# Designing a minibinder against RsbW

The target is the serine-protein kinase RsbW from Aneurinibacillus.

Target sequence: MRELQLVCIKKQELPFIREQISTFIRETVPDDSVLLEIAVNEAINNAMRYGNRGEPRSVTIRLHSTGKRLVVRVRDDGEGFKGNERLQKLSYAYYSTHEELYKESGRGLYIMKTVTDYIKYNEKGNEVMLVKYTDSCRKSSSVIDCSLVALGDNS

Starting design: EKFKKENDKYNKKLAERLLKAIRSNSDVFPGMTKKEREEIIKEFKSAQESGDTDLIDAFAIMYADAKRERRQ

A model of the two together, with the target as the first chain:
Amino acid sequence: MRELQLVCIKKQELPFIREQISTFIRETVPDDSVLLEIAVNEAINNAMRYGNRGEPRSVTIRLHSTGKRLVVRVRDDGEGFKGNERLQKLSYAYYSTHEELYKESGRGLYIMKTVTDYIKYNEKGNEVMLVKYTDSCRKSSSVIDCSLVALGDNS
Amino acid sequence: EKFKKENDKYNKKLAERLLKAIRSNSDVFPGMTKKEREEIIKEFKSAQESGDTDLIDAFAIMYADAKRERRQ
């Protein structure tokens, strides 16, 4: 089990924070690391753009890996938005009109949804959770393999 | 100034990694002709060289969609 927590208060910290996230993702989800890293960057951009309107502003990024899956949580101090409703609408539109997919307001959410195995906002809408299973877990059609790895990691 | 320099460096490395991934998995575009795949890769390379993050994001979407469709 591996964990990383980062708090960004100043935008000048972002390059350093992104490098640490990049390293963590490449070590835990190597086959899809570039796309997942882009999705996490979009989550951070959303948090910085729409959530940090008060003072002090902060964005908290938490990554948890069990070897079976990676969970990323990105939280801001803002009032939130109706993130889960926006995600639900994207599911029906993603191949219906490419023009809507390229609209700036929906692009980041679509990347996050397309790249990850599970995405959800908290009720307030100021924290997104992204879940990605490893390729070894996904290649196995057996739930038993994934369950056994998780149980072994907890011992 | 240091932020901009480090941010530009990060984005260029990210774009290079995306291009490498696309070139290694170009067969994820099963509904395309060989010419269409070559043109897409050429456009990705141009986006990587320019460092345009909006273009990089657009190509990331295209690649992610192709991978998602292939799984079905």

All structures and binding effects described here were computed by a model, and none should be taken as an experimental result.

## The main faces of helices 1 and 3

Step 1 made the binder mutations Y10Q, R17Y and I61D. In helix 1, Y10 had lain against target R18 and hydrogen-bonded to E37 and N41, while R17's contacts included a salt bridge to target E37. In helix 3, I61 had packed against target R107, Y110 and I111. The variant was a much poorer predicted binder and was dropped. It could not be placed reliably on the target. Burying a charge at 61 may have been costly, though the three effects could not be separated.

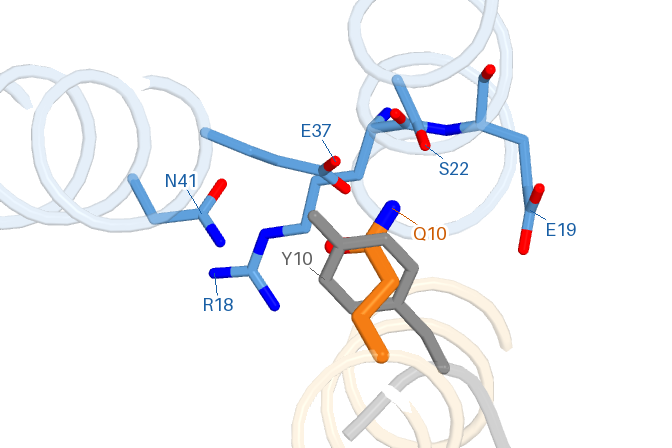
Y10Q overlaid on the earlier pose near target R18, E37 and N41, with the old side chain gray, the new one orange and target residues blue. These views use one predicted model apiece and draw its polar contacts as dashes; the text goes by what most predictions agree on, which may be fewer bonds.

Step 2 combined K13Y and D54A, replacing residues that had formed salt bridges with target E19 and R107, respectively. This gave a better predicted binder, which became the working design. Y13 only grazed target R26, and A54 grazed Y102 and R107. Elsewhere, binder L18 and A64 gained packing on target I38 and V115, while Y10 lost its hydrogen bonds. The gain may have come from this resettling of the helices.

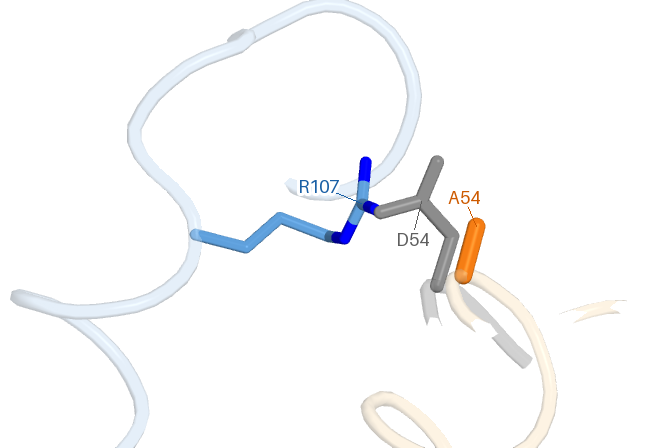
D54A beside target R107, with the old binder overlaid on the new pose.

Step 3 paired Y10Q with R68E. Y10 had rested on target R18 and N41, and R68, in helix 3, had bonded to the backbone of target T114 and T116 and paired with D117. A much poorer predicted binder resulted and was set aside. Q10 kept only R18, and E68 held no lasting contact. Glutamate cannot donate those hydrogen bonds and would probably be repelled by D117, but losing the aromatic ring at 10 may also have mattered.

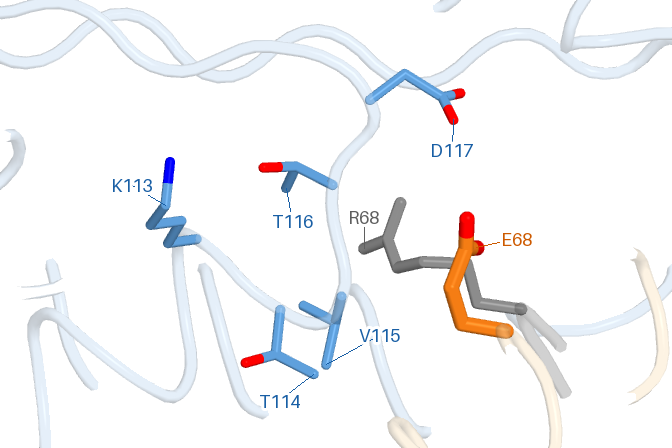
R68E near target T114, T116 and D117.

Step 4 tested E6M and R71M at opposite ends of the binder, where E6 had touched target P15 and R71 had paired with target D135. The variant was a comparable predicted binder and was not adopted. M6 stayed on P15 and M71 leaned on target R138, suggesting that the D135 salt bridge was replaceable.

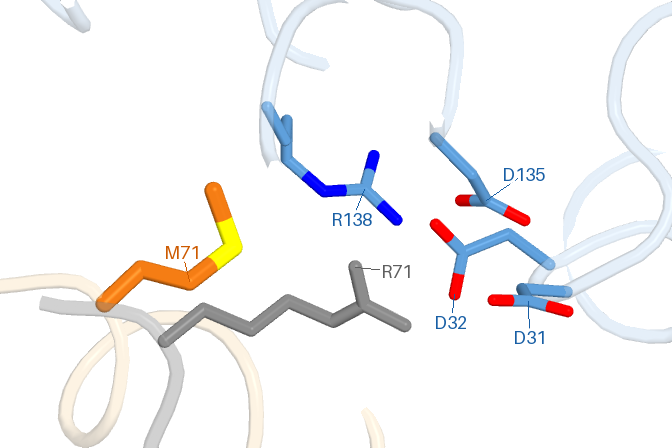
R71M near target D135 and R138.

## Helix 3 and the region around target E42 and R107

Step 5 introduced D57Y and R68M. D57 had paired with target R107 and touched I111, close to the like-charged E42, and R68 had held target T114, T116 and D117. The pair made a poorer predicted binder and was discarded. Y57 added packing on target I38 and a hydrogen bond to E42, but M68 made only glancing contacts, and binder L18 and A64 lost packing. The extra bulk apparently did not repay the lost charge pairs and backbone bonds.

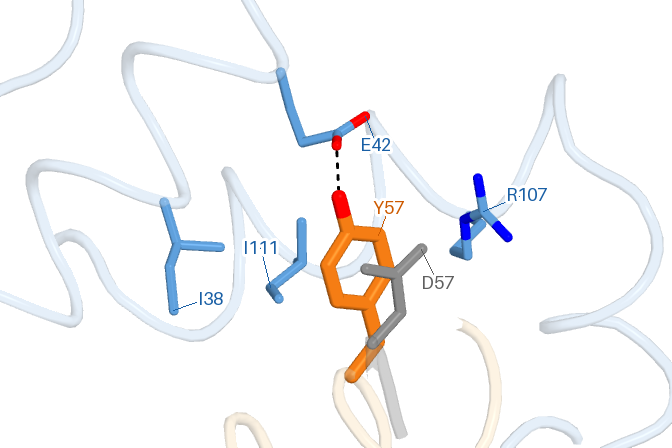
D57Y among target I38, E42, R107 and I111.

Step 6 made A21E in helix 1 and T53K in helix 3. A21 had only brushed target V34, and T53 had brushed R107. The result was a better predicted binder and the new working design. E21 remained marginal, whereas K53 formed salt bridges with target E42 and E104. A long, positive side chain reaching these acids was the likelier source of the gain, although it was not tested alone.

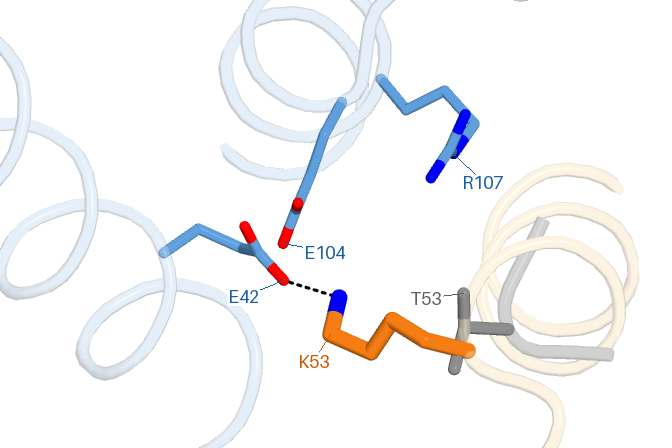
T53K with target E42, E104 and R107.

## The edges near target K11 and D32

Step 7 brought together F3M, Y63K and K67S. F3, in helix 1, had packed on target K11 and L14. In helix 3, Y63 had covered target L35, and K67 had bonded to the D31 backbone and paired with D32. This was a much poorer predicted binder and went no further. M3 lost L14, S67 scarcely reached D32, and binder A64 left L35. K63 kept L35 and paired with D32, which seemingly could not offset the loss of the aromatic rings and K67's bonds.

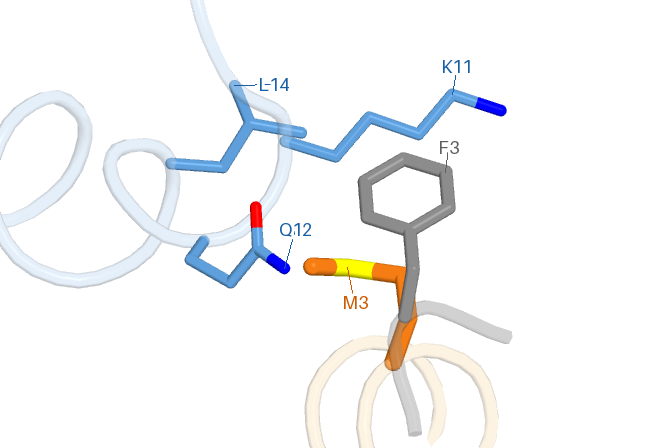
F3M beside target K11, Q12 and L14.

Step 8 tried F3D, N7D and A54Q. F3 had rested on target K11 and L14, N7 had hydrogen-bonded to R18, and A54 had skimmed R107. The variant was neither a better nor a poorer predicted binder, so the working design stood. D3 kept only K11, D7 formed salt bridges with K11 and R18, and Q54 packed on R107. These gains may have balanced the lost ring, and F3 appeared dispensable in this setting.

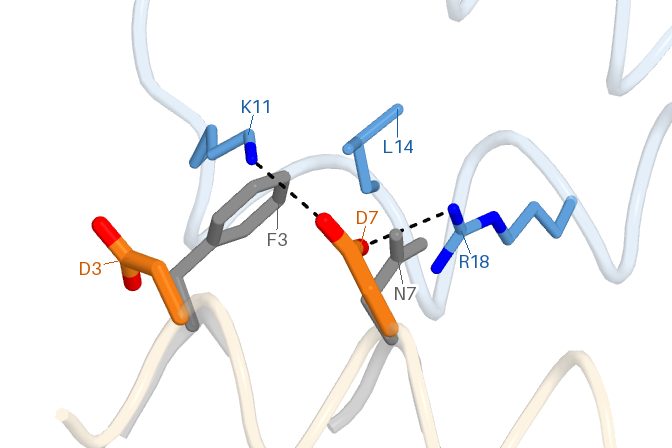
N7D and F3D near target K11, L14 and R18.

## Contacts around target T114, I38 and R18

Step 9 combined E6R and D65K. E6 had lain on target P15, and D65, in helix 3, had lightly touched target Y110 and T114. An essentially equal predicted binder emerged and was not kept. R6 grazed target Q12 and R18, and K65 packed on T114. Neither original residue had formed a salt bridge, which may explain why charge reversal was tolerated.

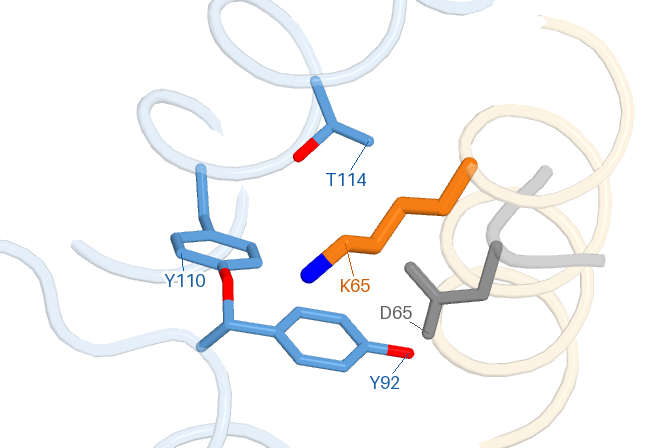
D65K near target Y110 and T114.

Step 10 joined E6R with A60V and R68K. E6 had touched target P15, A60 in helix 3 had lacked a steady contact, and R68 had bonded to the backbone of target T114 and T116. Together they produced a better predicted binder, and all entered the working design. V60 packed against target I38 and I111, K68 rested on T114, and R6 stayed peripheral. Valine plausibly filled a hydrophobic gap that alanine had left open, though no variant isolated it.

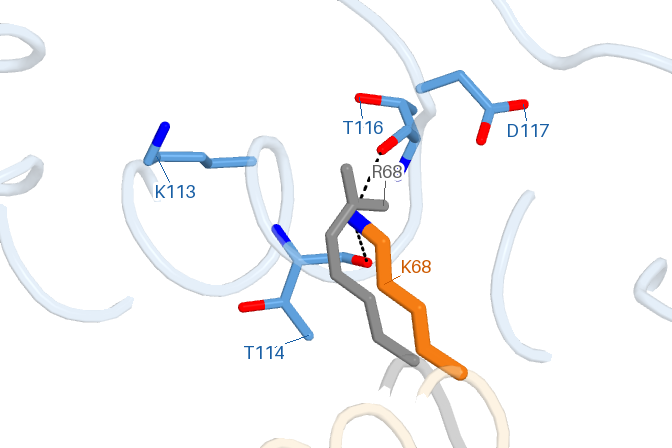
R68K beside target K113, T114, T116 and D117.

Step 11 made N7E and R37K. N7 had hydrogen-bonded to target R18 and N45, while binder R37, in helix 2, had no stable partner on the target. The variant was about as good a predicted binder and was left aside. E7 paired with R18, and K37 remained out of contact. The salt bridge probably just replaced the hydrogen bonds.

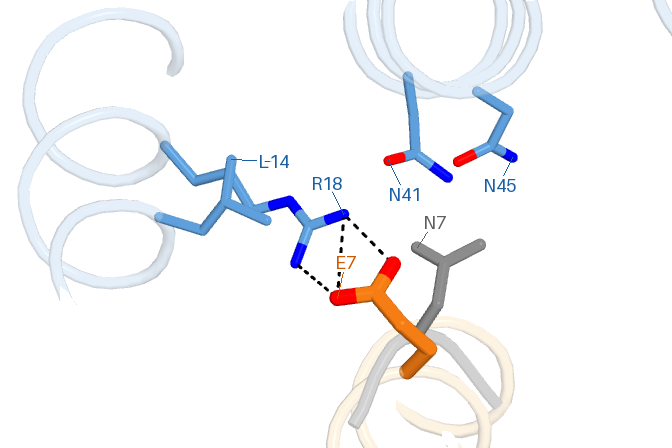
N7E near target R18, N41 and N45.

## Helix 3 beside target L35 and D32

Step 12 paired L55A with Y63F, both in helix 3. L55 had made no steady target contact, and Y63 had packed on target L35. The design became a poorer predicted binder, and the mutations were dropped. A55 stayed clear of the target and F63 still touched L35, but binder K53 lost its salt bridge to target E104. Shortening L55 may have loosened the binder's own packing.

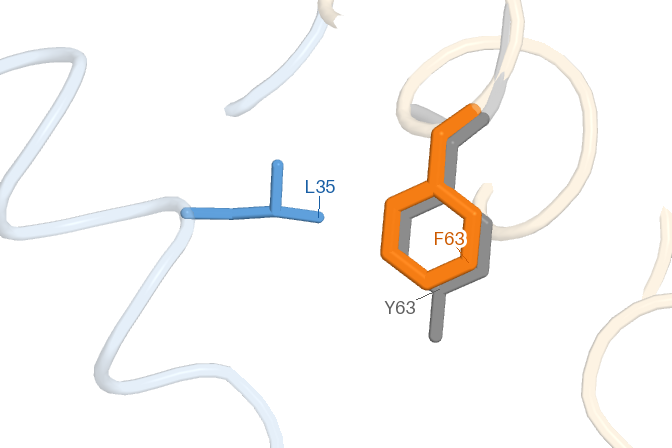
Y63F beside target L35.

Step 13 combined Y63F with D52N, in the loop before helix 3. Y63 had touched target L35, and D52 had no regular target contact. This too was a poorer predicted binder and was not retained. N52 gained no partner, F63 slipped off L35, and binder K53 and D65 lost bonds to target E104 and Y110. Y63F was common to steps 12 and 13, hinting that the hydroxyl mattered, though the contacts did not show how.

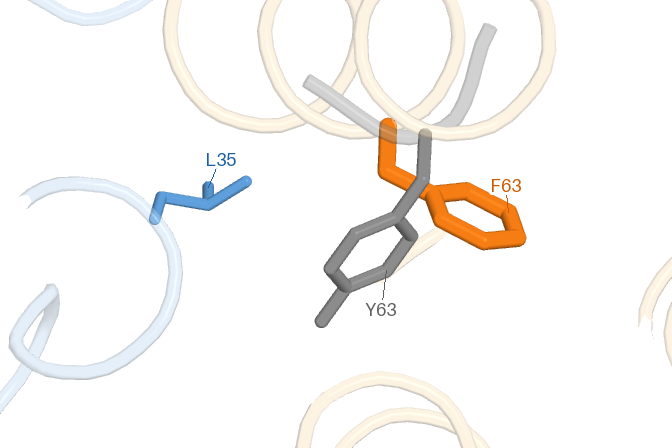
Y63F next to target L35.

Step 14 introduced K67D and R71E. Both original residues had paired with target D32. K67 had also bonded to the D31 backbone, and R71 had sat near the positive target K132 and R138. The outcome was a much poorer predicted binder, which was rejected. No dependable pose was found, probably because the new acids were repelled by D31 and D32.

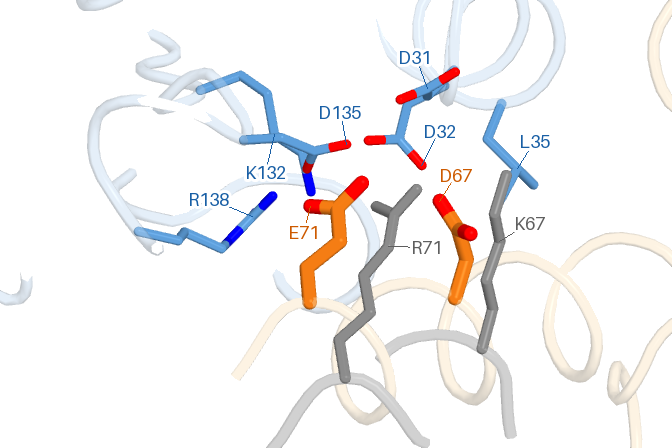
R71E and K67D overlaid on the earlier pose near target D31, D32, K132 and R138.

## Helix 3 along target Y110 and I111

Step 15 tested D57V and I61V. D57 had paired with target R107 and touched I111, and I61 had packed on target Y110 and I111. They yielded a poorer predicted binder and were not carried forward. V57 kept the packing without the salt bridge, and V61 traded I111 for T114. Binder K53 lost its salt bridges and V60 left target I38, suggesting that helix 3 had shifted.

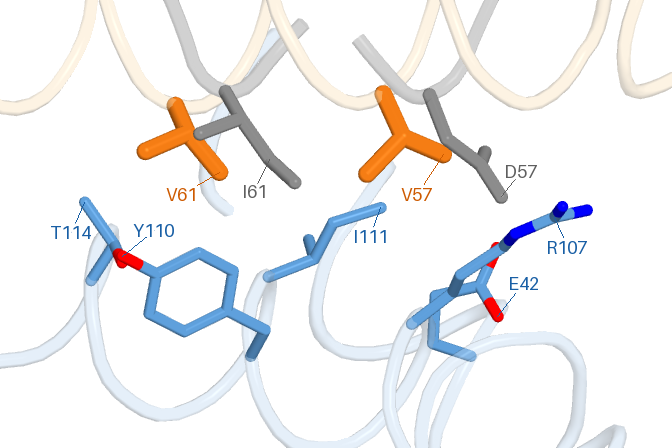
D57V and I61V with target E42, R107, Y110, I111 and T114.

Step 16 made K9D, D52N and D65K. Neither K9 in helix 1 nor D52 had steadily touched the target, while D65 had hydrogen-bonded to target Y110. The variant was a poorer predicted binder, leaving the working design unchanged. K65 also bonded to Y110 and packed on Y110 and T114, D9 and N52 stayed out of contact, and binder L18 lost target I38. These contacts offered little explanation. D65K had been tolerated in step 9, so suspicion fell more on K9D or D52N.

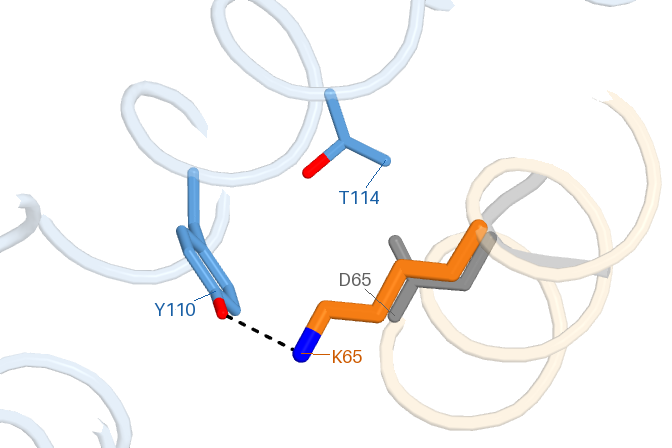
D65K beside target Y110 and T114.

## The complex as a whole

The best design came from step 10 and carried E6R, K13Y, A21E, T53K, D54A, A60V and R68K. It was a much better predicted binder than the start, with a confidently modelled interface.

Final design: EKFKKRNDKYNKYLAERLLKEIRSNSDVFPGMTKKEREEIIKEFKSAQESGDKALIDAFVIMYADAKKERRQ

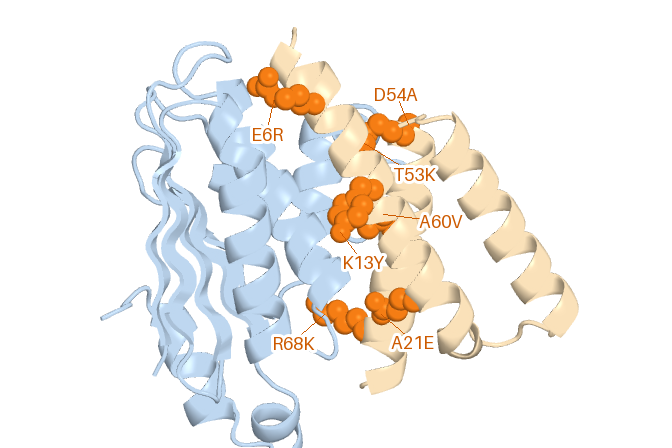
The final complex, with the target pale blue, the binder pale orange and side chains that differ from the start as orange spheres.

## What the predictions favor

The predictions favor a hydrophobic center built from helices 1 and 3. Binder L14, L18, V60, I61, Y63 and A64 covered target V34, L35, I38, Y110 and I111, while Y10 lay on target R18 and N41. Around this center, they favor matched charges: K53 toward target E42 and E104, an acid at 57 toward R107, R17 toward E37, K67 toward D31 and D32, and lysine or arginine at 68 beside T114.

Binder positions 3, 6, 7 and 65 appeared more flexible. The predictions argue against acids at 61, 67 and 68, glutamine at 10, phenylalanine at 63, and removing the charge at 57 or 68. Every step changed several residues, so each of these preferences remains an inference.